The target is a DinB-like domain-containing protein from Deinococcus. Its site comprises two helical stretches and neighbouring loops, where acidic side chains mingle with aliphatic and aromatic ones.

Target sequence: MPHLLHFTPAPARTPEVGVLLSVLHEARARTLAHLAERPPDLDRQPAVGHSAGTLLYHVAAIELDWLYAEVRQEPFPDAVQEWFPHDVRDAAGHLSVVTGEPLERHLARLAWVRARLDDTFRDMTLPEFRRARRLEAYDVTPEWVLMHLSLHETHHAGQLALLP

The starting binder was a nanobody (VHH): EVQLVESGGGLVQAGGFLRLSCELRGSAFDGDAMAWFRQAPGKEREFVAGMRQSPYYAEFVKGRFTISRDNAKSTVYLQMSSLKPEDTAIYFCARGHSLFFSRSASRYHYWGRGTQVTVSS

Computed backbone of the complex, before any changes:
């Protein structure tokens, strides 16, 4: 019996939100499946690119930043200082190096951010989903942000897959 | 009501020192990026220094200013040394909603009223 490749939208008030949320959830599921199948040396710095710990922290940090700075346009919750003790980038503009944390901590950070993202989008109406948030350099919709975050995680998942 | 209150400005001779303070009132001083900007008459507001966990500086600072923060006092500081007449401006404290500082003023949502720094030759 052939396996059906099928796409089930995530639960959401607005079907269009559910579709894009399901794409983001699938990107995460692929990241998690890879980590489970091939657990990385989180701190090992490759000759080119970034360690797995640095990449996992970065995925979480970018998701949080887009959620609060663009979509919500609100201050971070108090817990963010504990979850994100490093800046996203150093003074030279490189990703901040993250070491000394076990995989469980990285997975908990990703889950903590994702819970806030899912809560924000779950009850969003279609007009809100497509209403542009105005920024100096550009305007952006929550719809675009979900697409962007899916691409962003998939990009870094590719970098993770190349690590020895 | 979130308020940013700057203090420490004044008149100083070239080569002198000032320490600016910015107190955050009405909110917890948590993981937000904080920054100093300045604006001279007839010029656009320009980035001076910012930080969340690590400090970042505009190139014109050249090691003359140091940004720091005291989370227990909800206060960010700008220690200014080797002051030049070109540093004359109103200095503004700003608070953003990002994990990284930004050199763009549009990324900062709370602003103080500013404190005047005047450097005489």
């Amino acid at each position: 019996m052939p396996h059906l490749l099928h796409f089930t939208p995530a639960p959401a008030r607005t079907p269009e939100v559910g579709v894009l949320l399901s794409v983001l959830h699938e990107a995460r599921a692929r990241t998690l499946a890879h980590l489970a199948e091939r657990p990385p040396d989180l701190d090992r710095q490759p000759a080119v690119g970034h360690s797995a710990g640095t990449l996992l922290y970065h995925v979480a940090a970018i998701e949080l930043d887009w959620l609060y700075a663009e979509v919500r346009q609100e201050p971070f919750p108090d817990a963010v200082q504990e979850w994100f003790p490093h800046d996203v980038r150093d003074a030279a503009g490189h990703l901040s190096v993250v070491t000394g944390e076990p995989l469980e901590r990285h997975l908990a950070r990703l889950a903590w951010v994702r819970a806030r993202l899912d809560d924000t989008f779950r009850d969003m109406t279609l007009p809100e989903f497509r209403r542009a948030r105005r920024l100096e350099a550009y305007d952006v919709t929550p719809e675009w942000v979900l697409m962007h975050l899916s691409l962003h995680e998939t990009h870094h998942a590719g970098q993770l897959a190349l690590l020895p | 009501e979130v308020q940013l209150v700057e203090s420490g400005g004044g008149l100083v001779q070239a080569g002198g020192f000032l320490r600016l303070s910015c107190e955050l009132r009405g909110s917890a001083f948590d993981g937000d990026a904080m920054a100093w900007f300045r604006q001279a008459p007839g010029k656009e507001r320009e980035f001076v220094a910012g930080m969340r966990q690590s400090p970042y500086y505009a190139e014109f600072v050249k090691g003359r200013f140091t940004i720091s923060r005291d989370n227990a006092k909800s206060t960010v500081y700008l220690q200014m040394s080797s002051l030049k007449p070109e540093d004359t401006a109103i200095y503004f404290c700003a608070r953003g909603h990002s994990l990284f500082f930004s050199r763009s003023a549009s990324r900062y949502h709370y602003w103080g009223r500013g404190t005047q720094v005047t450097v005489s030759s």

Both chains are numbered sequentially, with no antibody scheme applied. All structures and outcomes were computed, and none was confirmed by experiment.

At the outset, the binder's CDR2 lay along the target's F84–A91 loop, while CDR3 reached the helix carrying target D65 and the loops around P75 and E136. This design was the first baseline.

The variant with D32→Q in CDR1 and R95→I in CDR3 was predicted to bind more avidly than the baseline. Both old residues had only grazed the target near P75. Q32 packed against target F76 and hydrogen-bonded to its backbone, while I95 made no consistent contact. Elsewhere, CDR1 gained contacts with target D78 and Q81, although binder R107 lost its salt bridge to target D65. The longer, neutral glutamine plausibly suited this nonpolar patch, but the substitutions were not separated. Both were carried forward.

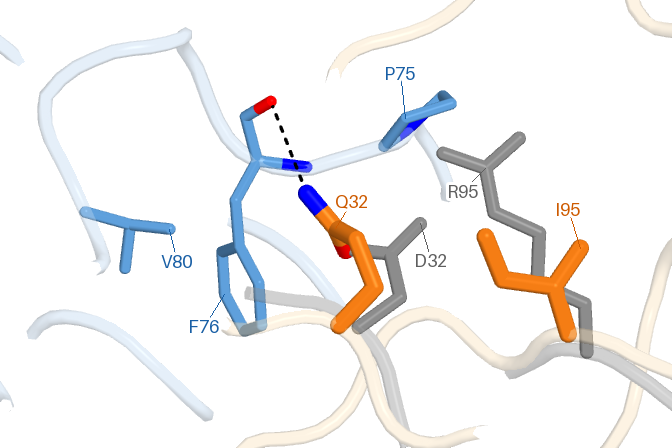
D32→Q and R95→I beside target P75, F76 and V80, with old side chains gray, new ones orange and target residues blue. Here and below, any dashes link polar atoms that lie close in one sampled model; the text follows the consensus of the predictions, so the two can differ.

With Q32→D in CDR1 and Q53→S in CDR2, predicted affinity fell sharply. Q32 had held target F76, and Q53 had spanned target Q81 and P85–D87. The variant could not be placed reliably on the target, so neither substitution could be singled out. The baseline stood.

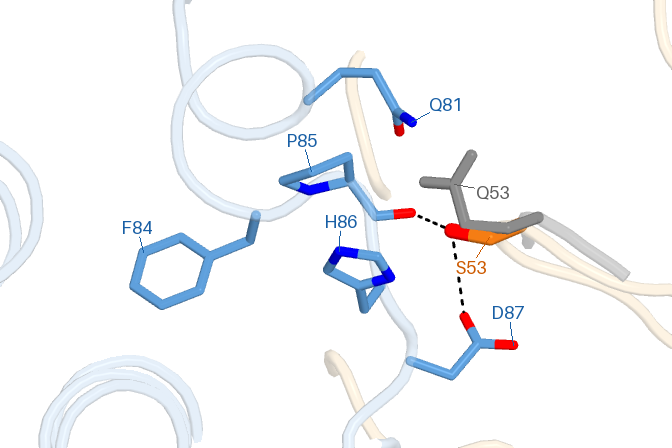
Q53→S beside target Q81 and F84–D87.

Given Q32→N in CDR1 and F100→W in CDR3, the modelled hold stayed about the same. N32 preserved the bond to the target's F76 backbone and packed on P75 and F76, suggesting that either amide could serve. W100 retained phenylalanine's contacts with target I62 and V88 but lost D65 and R89. Neither substitution was kept.

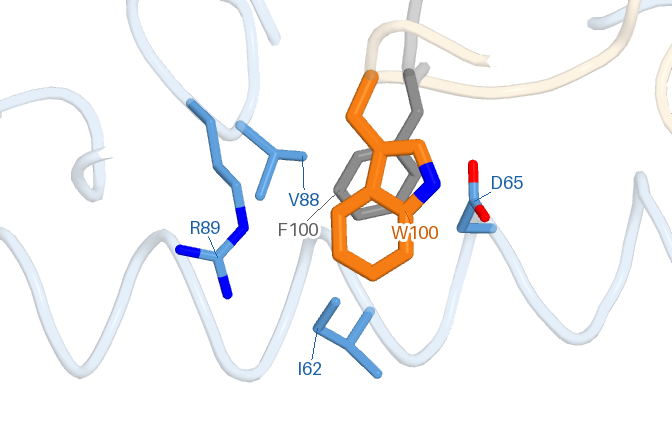
F100→W beside target I62, D65, V88 and R89.

Under Q53→S in CDR2 and H97→F in CDR3, computed binding hardly moved. S53 traded glutamine's packing and its bond to target Q81 for hydrogen bonds to target D87 and the P85 backbone. F97 lay against target Q73–P75 as histidine had, and added a main-chain bond to A69. Either ring apparently fitted, and the baseline was retained.

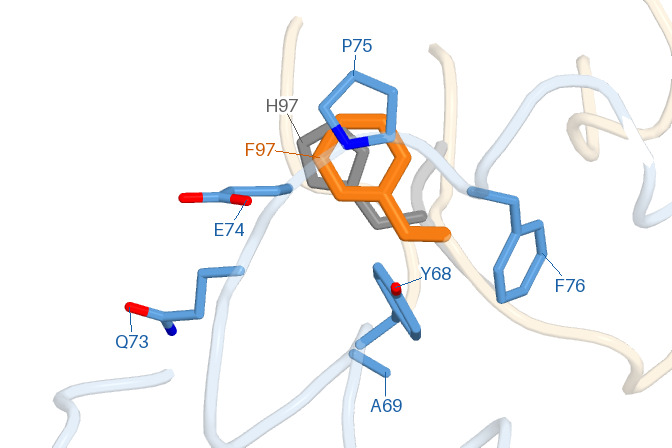
H97→F beside target Y68, A69 and Q73–F76.

The predicted effect of R52→Y in CDR2 with S106→Y in CDR3 was negative. R52 had bonded to the backbone of target F84 and H86 and formed a salt bridge with D87, while S106 had bonded to target E136. No dependable complex emerged. Tyrosine lacks arginine's charge and multiple donors, a possible cause, though the second substitution could also have contributed. Both were dropped.

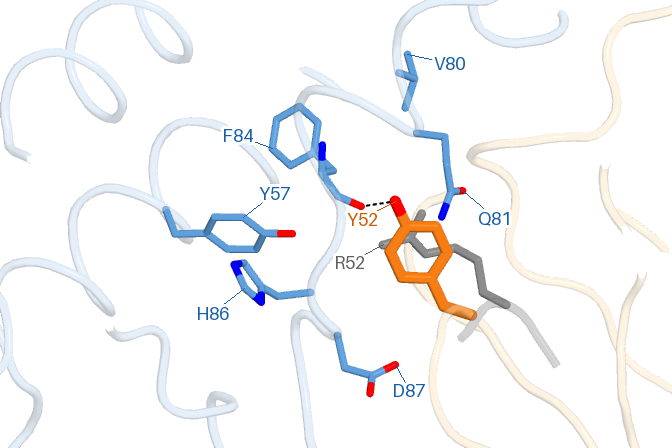
R52→Y beside target Q81, F84, H86 and D87.

R52→V in CDR2 with Y110→L in CDR3 made predicted binding much weaker. The binder again had no convincing placement. Valine cannot reproduce arginine's polar network, and leucine removed a ring that had rested on target P75. Either loss might have mattered, and the baseline remained.

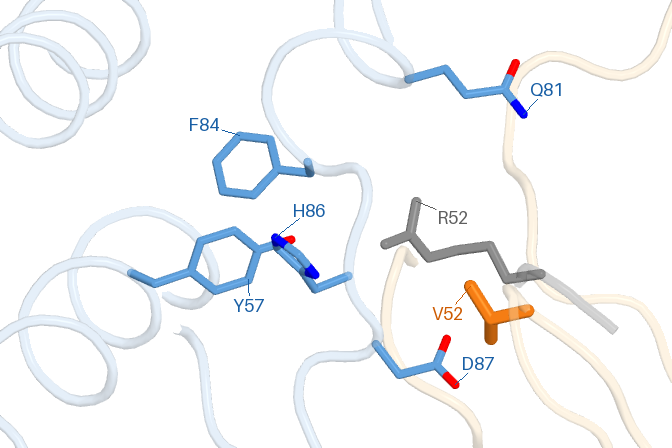
R52→V beside target F84, H86 and D87.

The binder with G31→D in CDR1 and S98→R in CDR3 was expected to bind far less avidly. G31 had skirted target F76, V80 and Q81, and S98 had hydrogen-bonded to target D65. The variant's position was too uncertain to read contacts from. Arginine complements aspartate in charge, but there may have been no room for a larger residue at one or both positions. The pair was discarded.

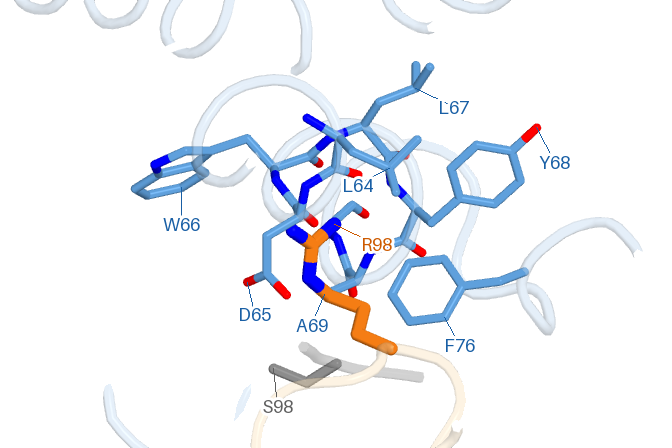
S98→R, laid onto the baseline's pose, beside target L64–E70 and F76.

With A28→T in CDR1 and L99→V in CDR3, modelled affinity dropped steeply. A28 had touched target D78, while L99 had occupied a hydrophobic pocket formed by target A61, L64, F76, F84 and V88. No reliable binding geometry was found. The shorter valine may have underfilled the pocket, although threonine could share the blame. Neither was adopted.

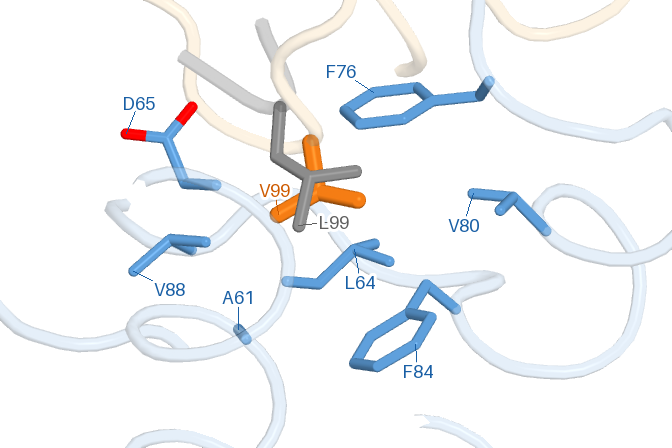
L99→V among target A61, L64, F76, F84 and V88.

Given Q53→S in CDR2 and F100→S in CDR3, the predicted grip was roughly unchanged. S53 again bonded to target P85 and D87. S100 gave up the ring's packing on target I62, D65, V88 and R89 for a hydrogen bond to D65. Polar contacts may have offset the lost packing, so an aromatic seemed dispensable here. The baseline stayed.

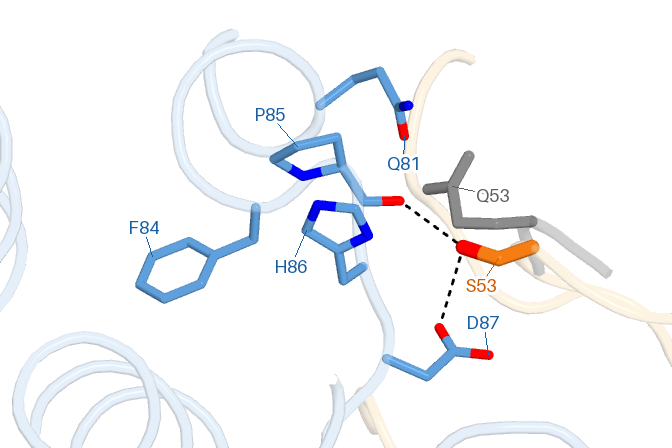
Q53→S beside target F84, P85, H86 and D87.

Under S104→D and S106→R, both in CDR3, computed binding stayed about level. Each serine had hydrogen-bonded to target E136. D104, which shares that glutamate's charge, made no lasting contact, and R106 packed against it without a salt bridge. The two bonds apparently contributed little, and the substitutions were set aside.

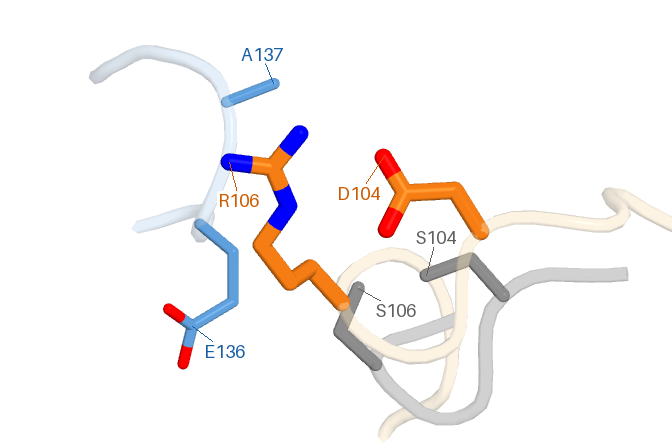
S104→D and S106→R beside target E136 and A137.

The predicted effect of R52→K in CDR2 with F100→I in CDR3 was strongly negative. No trustworthy complex was obtained. Lysine kept the charge but lacked the branched guanidinium group that had bonded along target F84–D87. Since position 100 had accepted tryptophan and serine, R52→K was the likelier cause, though it was not isolated. The baseline was unchanged.

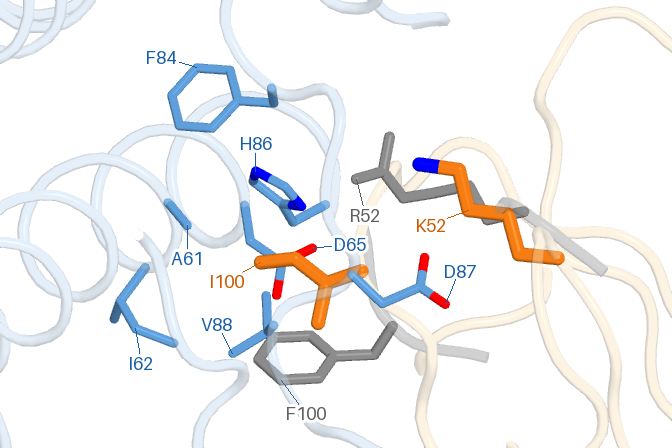
R52→K and F100→I beside target I62, D65, F84, H86, D87 and V88.

Q53→V and S54→K, both in CDR2, made predicted binding stronger. V53 still packed on target H86 and D87 but lost the contacts with Q81 and P85. K54 kept its main-chain bond to target D87 and lost serine's side-chain bond. These contacts did not explain the gain. Added positive charge near an acidic loop might have helped, although K54 formed no salt bridge. This variant became the baseline.

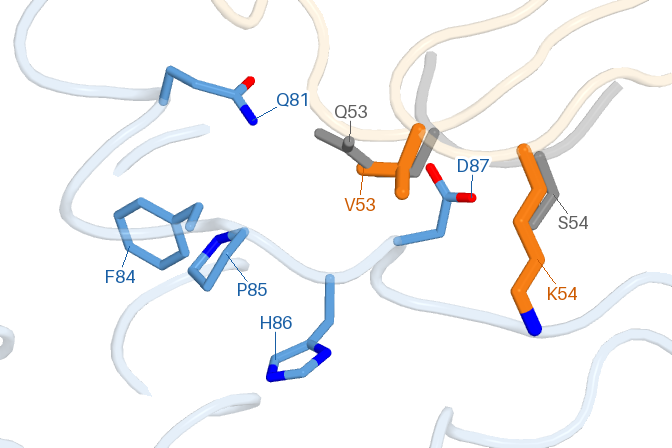
Q53→V and S54→K beside target Q81 and F84–D87.

The binder with L99→F alone, in CDR3, was expected to bind more avidly. F99 kept all of leucine's pocket contacts and the main-chain bond to target D65, and added packing on D65 and V80. Binder I95, R107 and H109 also gained contacts with target P75, L135 and Q73, respectively. The larger ring probably filled the pocket more completely, and it was carried forward.

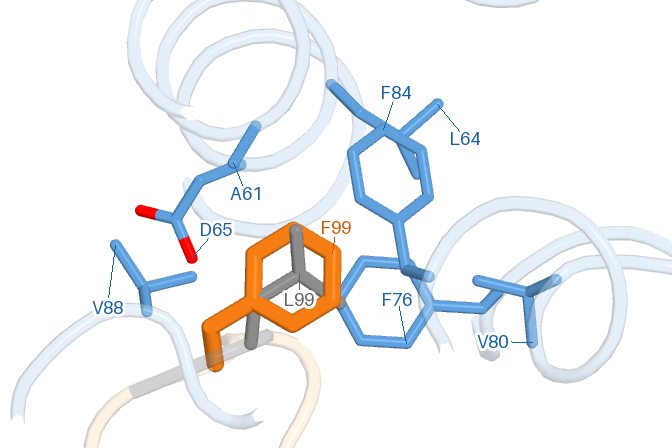
L99→F among target A61, L64, D65, F76, V80, F84 and V88.

With Y56→R in CDR2 and S106→R in CDR3, modelled affinity was essentially unaltered. Y56 had no persistent contact in this baseline, whereas R56 formed a salt bridge with target D87 and bonded to the R89 backbone. R106 lost serine's faint contact with target E136. The new salt bridge brought no evident benefit, perhaps because water competed for it, and neither arginine was kept.

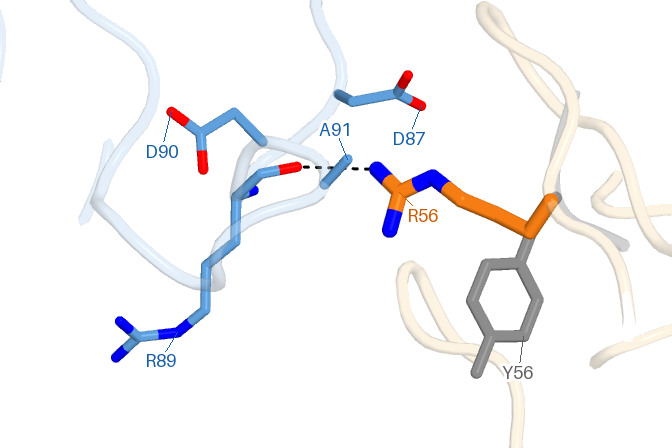
Y56→R beside target D87, R89, D90 and A91.

Given F99→L and Y110→W, both in CDR3, the predicted hold loosened. Leucine gave up the packing on target D65 and V80, and W110 lost tyrosine's contact with target P75. Poorer pocket filling was a likely contributor, with tryptophan's share unresolved. The baseline stood.

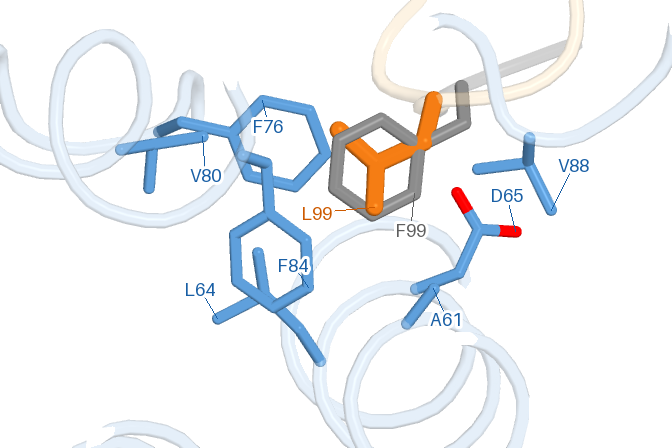
F99→L among target A61, L64, D65, F76, V80, F84 and V88.

Under V53→S in CDR2 and F99→L in CDR3, computed binding went down markedly. L99 again lost the extra pocket contacts. S53 replaced valine's packing on target H86 and D87 with hydrogen bonds to D87, and binder K54 lost its main-chain bond there. Serine had been tolerated in some earlier variants, so any cost it carried probably depended on its surroundings. Both substitutions were rejected.

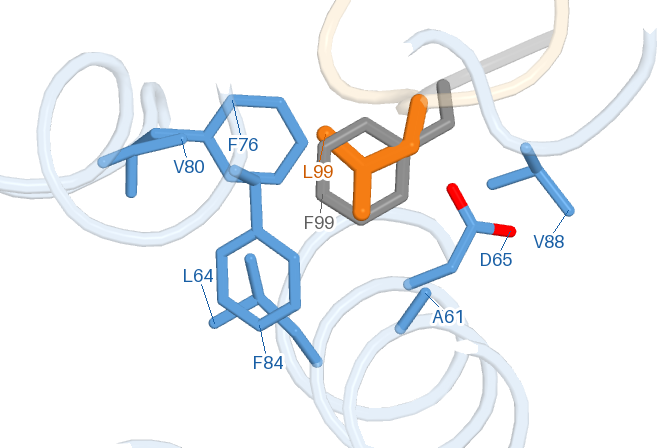
F99→L beside target L64, D65, F76, V80 and F84.

The best design carried D32→Q, Q53→V, S54→K, R95→I and L99→F. It was predicted to bind far better than the start, with moderate confidence in the modelled interface.

Final sequence: EVQLVESGGGLVQAGGFLRLSCELRGSAFDGQAMAWFRQAPGKEREFVAGMRVKPYYAEFVKGRFTISRDNAKSTVYLQMSSLKPEDTAIYFCAIGHSFFFSRSASRYHYWGRGTQVTVSS

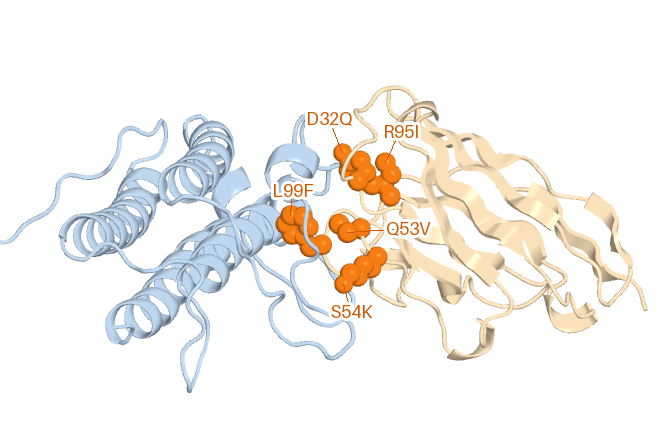
The final complex, with the target pale blue, the binder pale orange and side chains differing from the start shown as orange spheres.

Overall, the predictions favored phenylalanine at binder position 99, filling the target's pocket between A61, L64, F76, V80, F84 and V88; this was the only gain traced to a single substitution. They also favored arginine at binder 52 against target F84–D87, a neutral amide at 32 beside target F76 (carried with I95), and the V53/K54 pair along the target's D87 loop. Binder positions 56, 97, 100 and 104 looked more permissive, and added arginines at 56 and 106 offered no predicted advantage. On the evidence of paired substitutions, the changes to avoid were replacing binder R52 or Y110, shrinking residue 99, and putting larger charged residues at G31 and S98 together.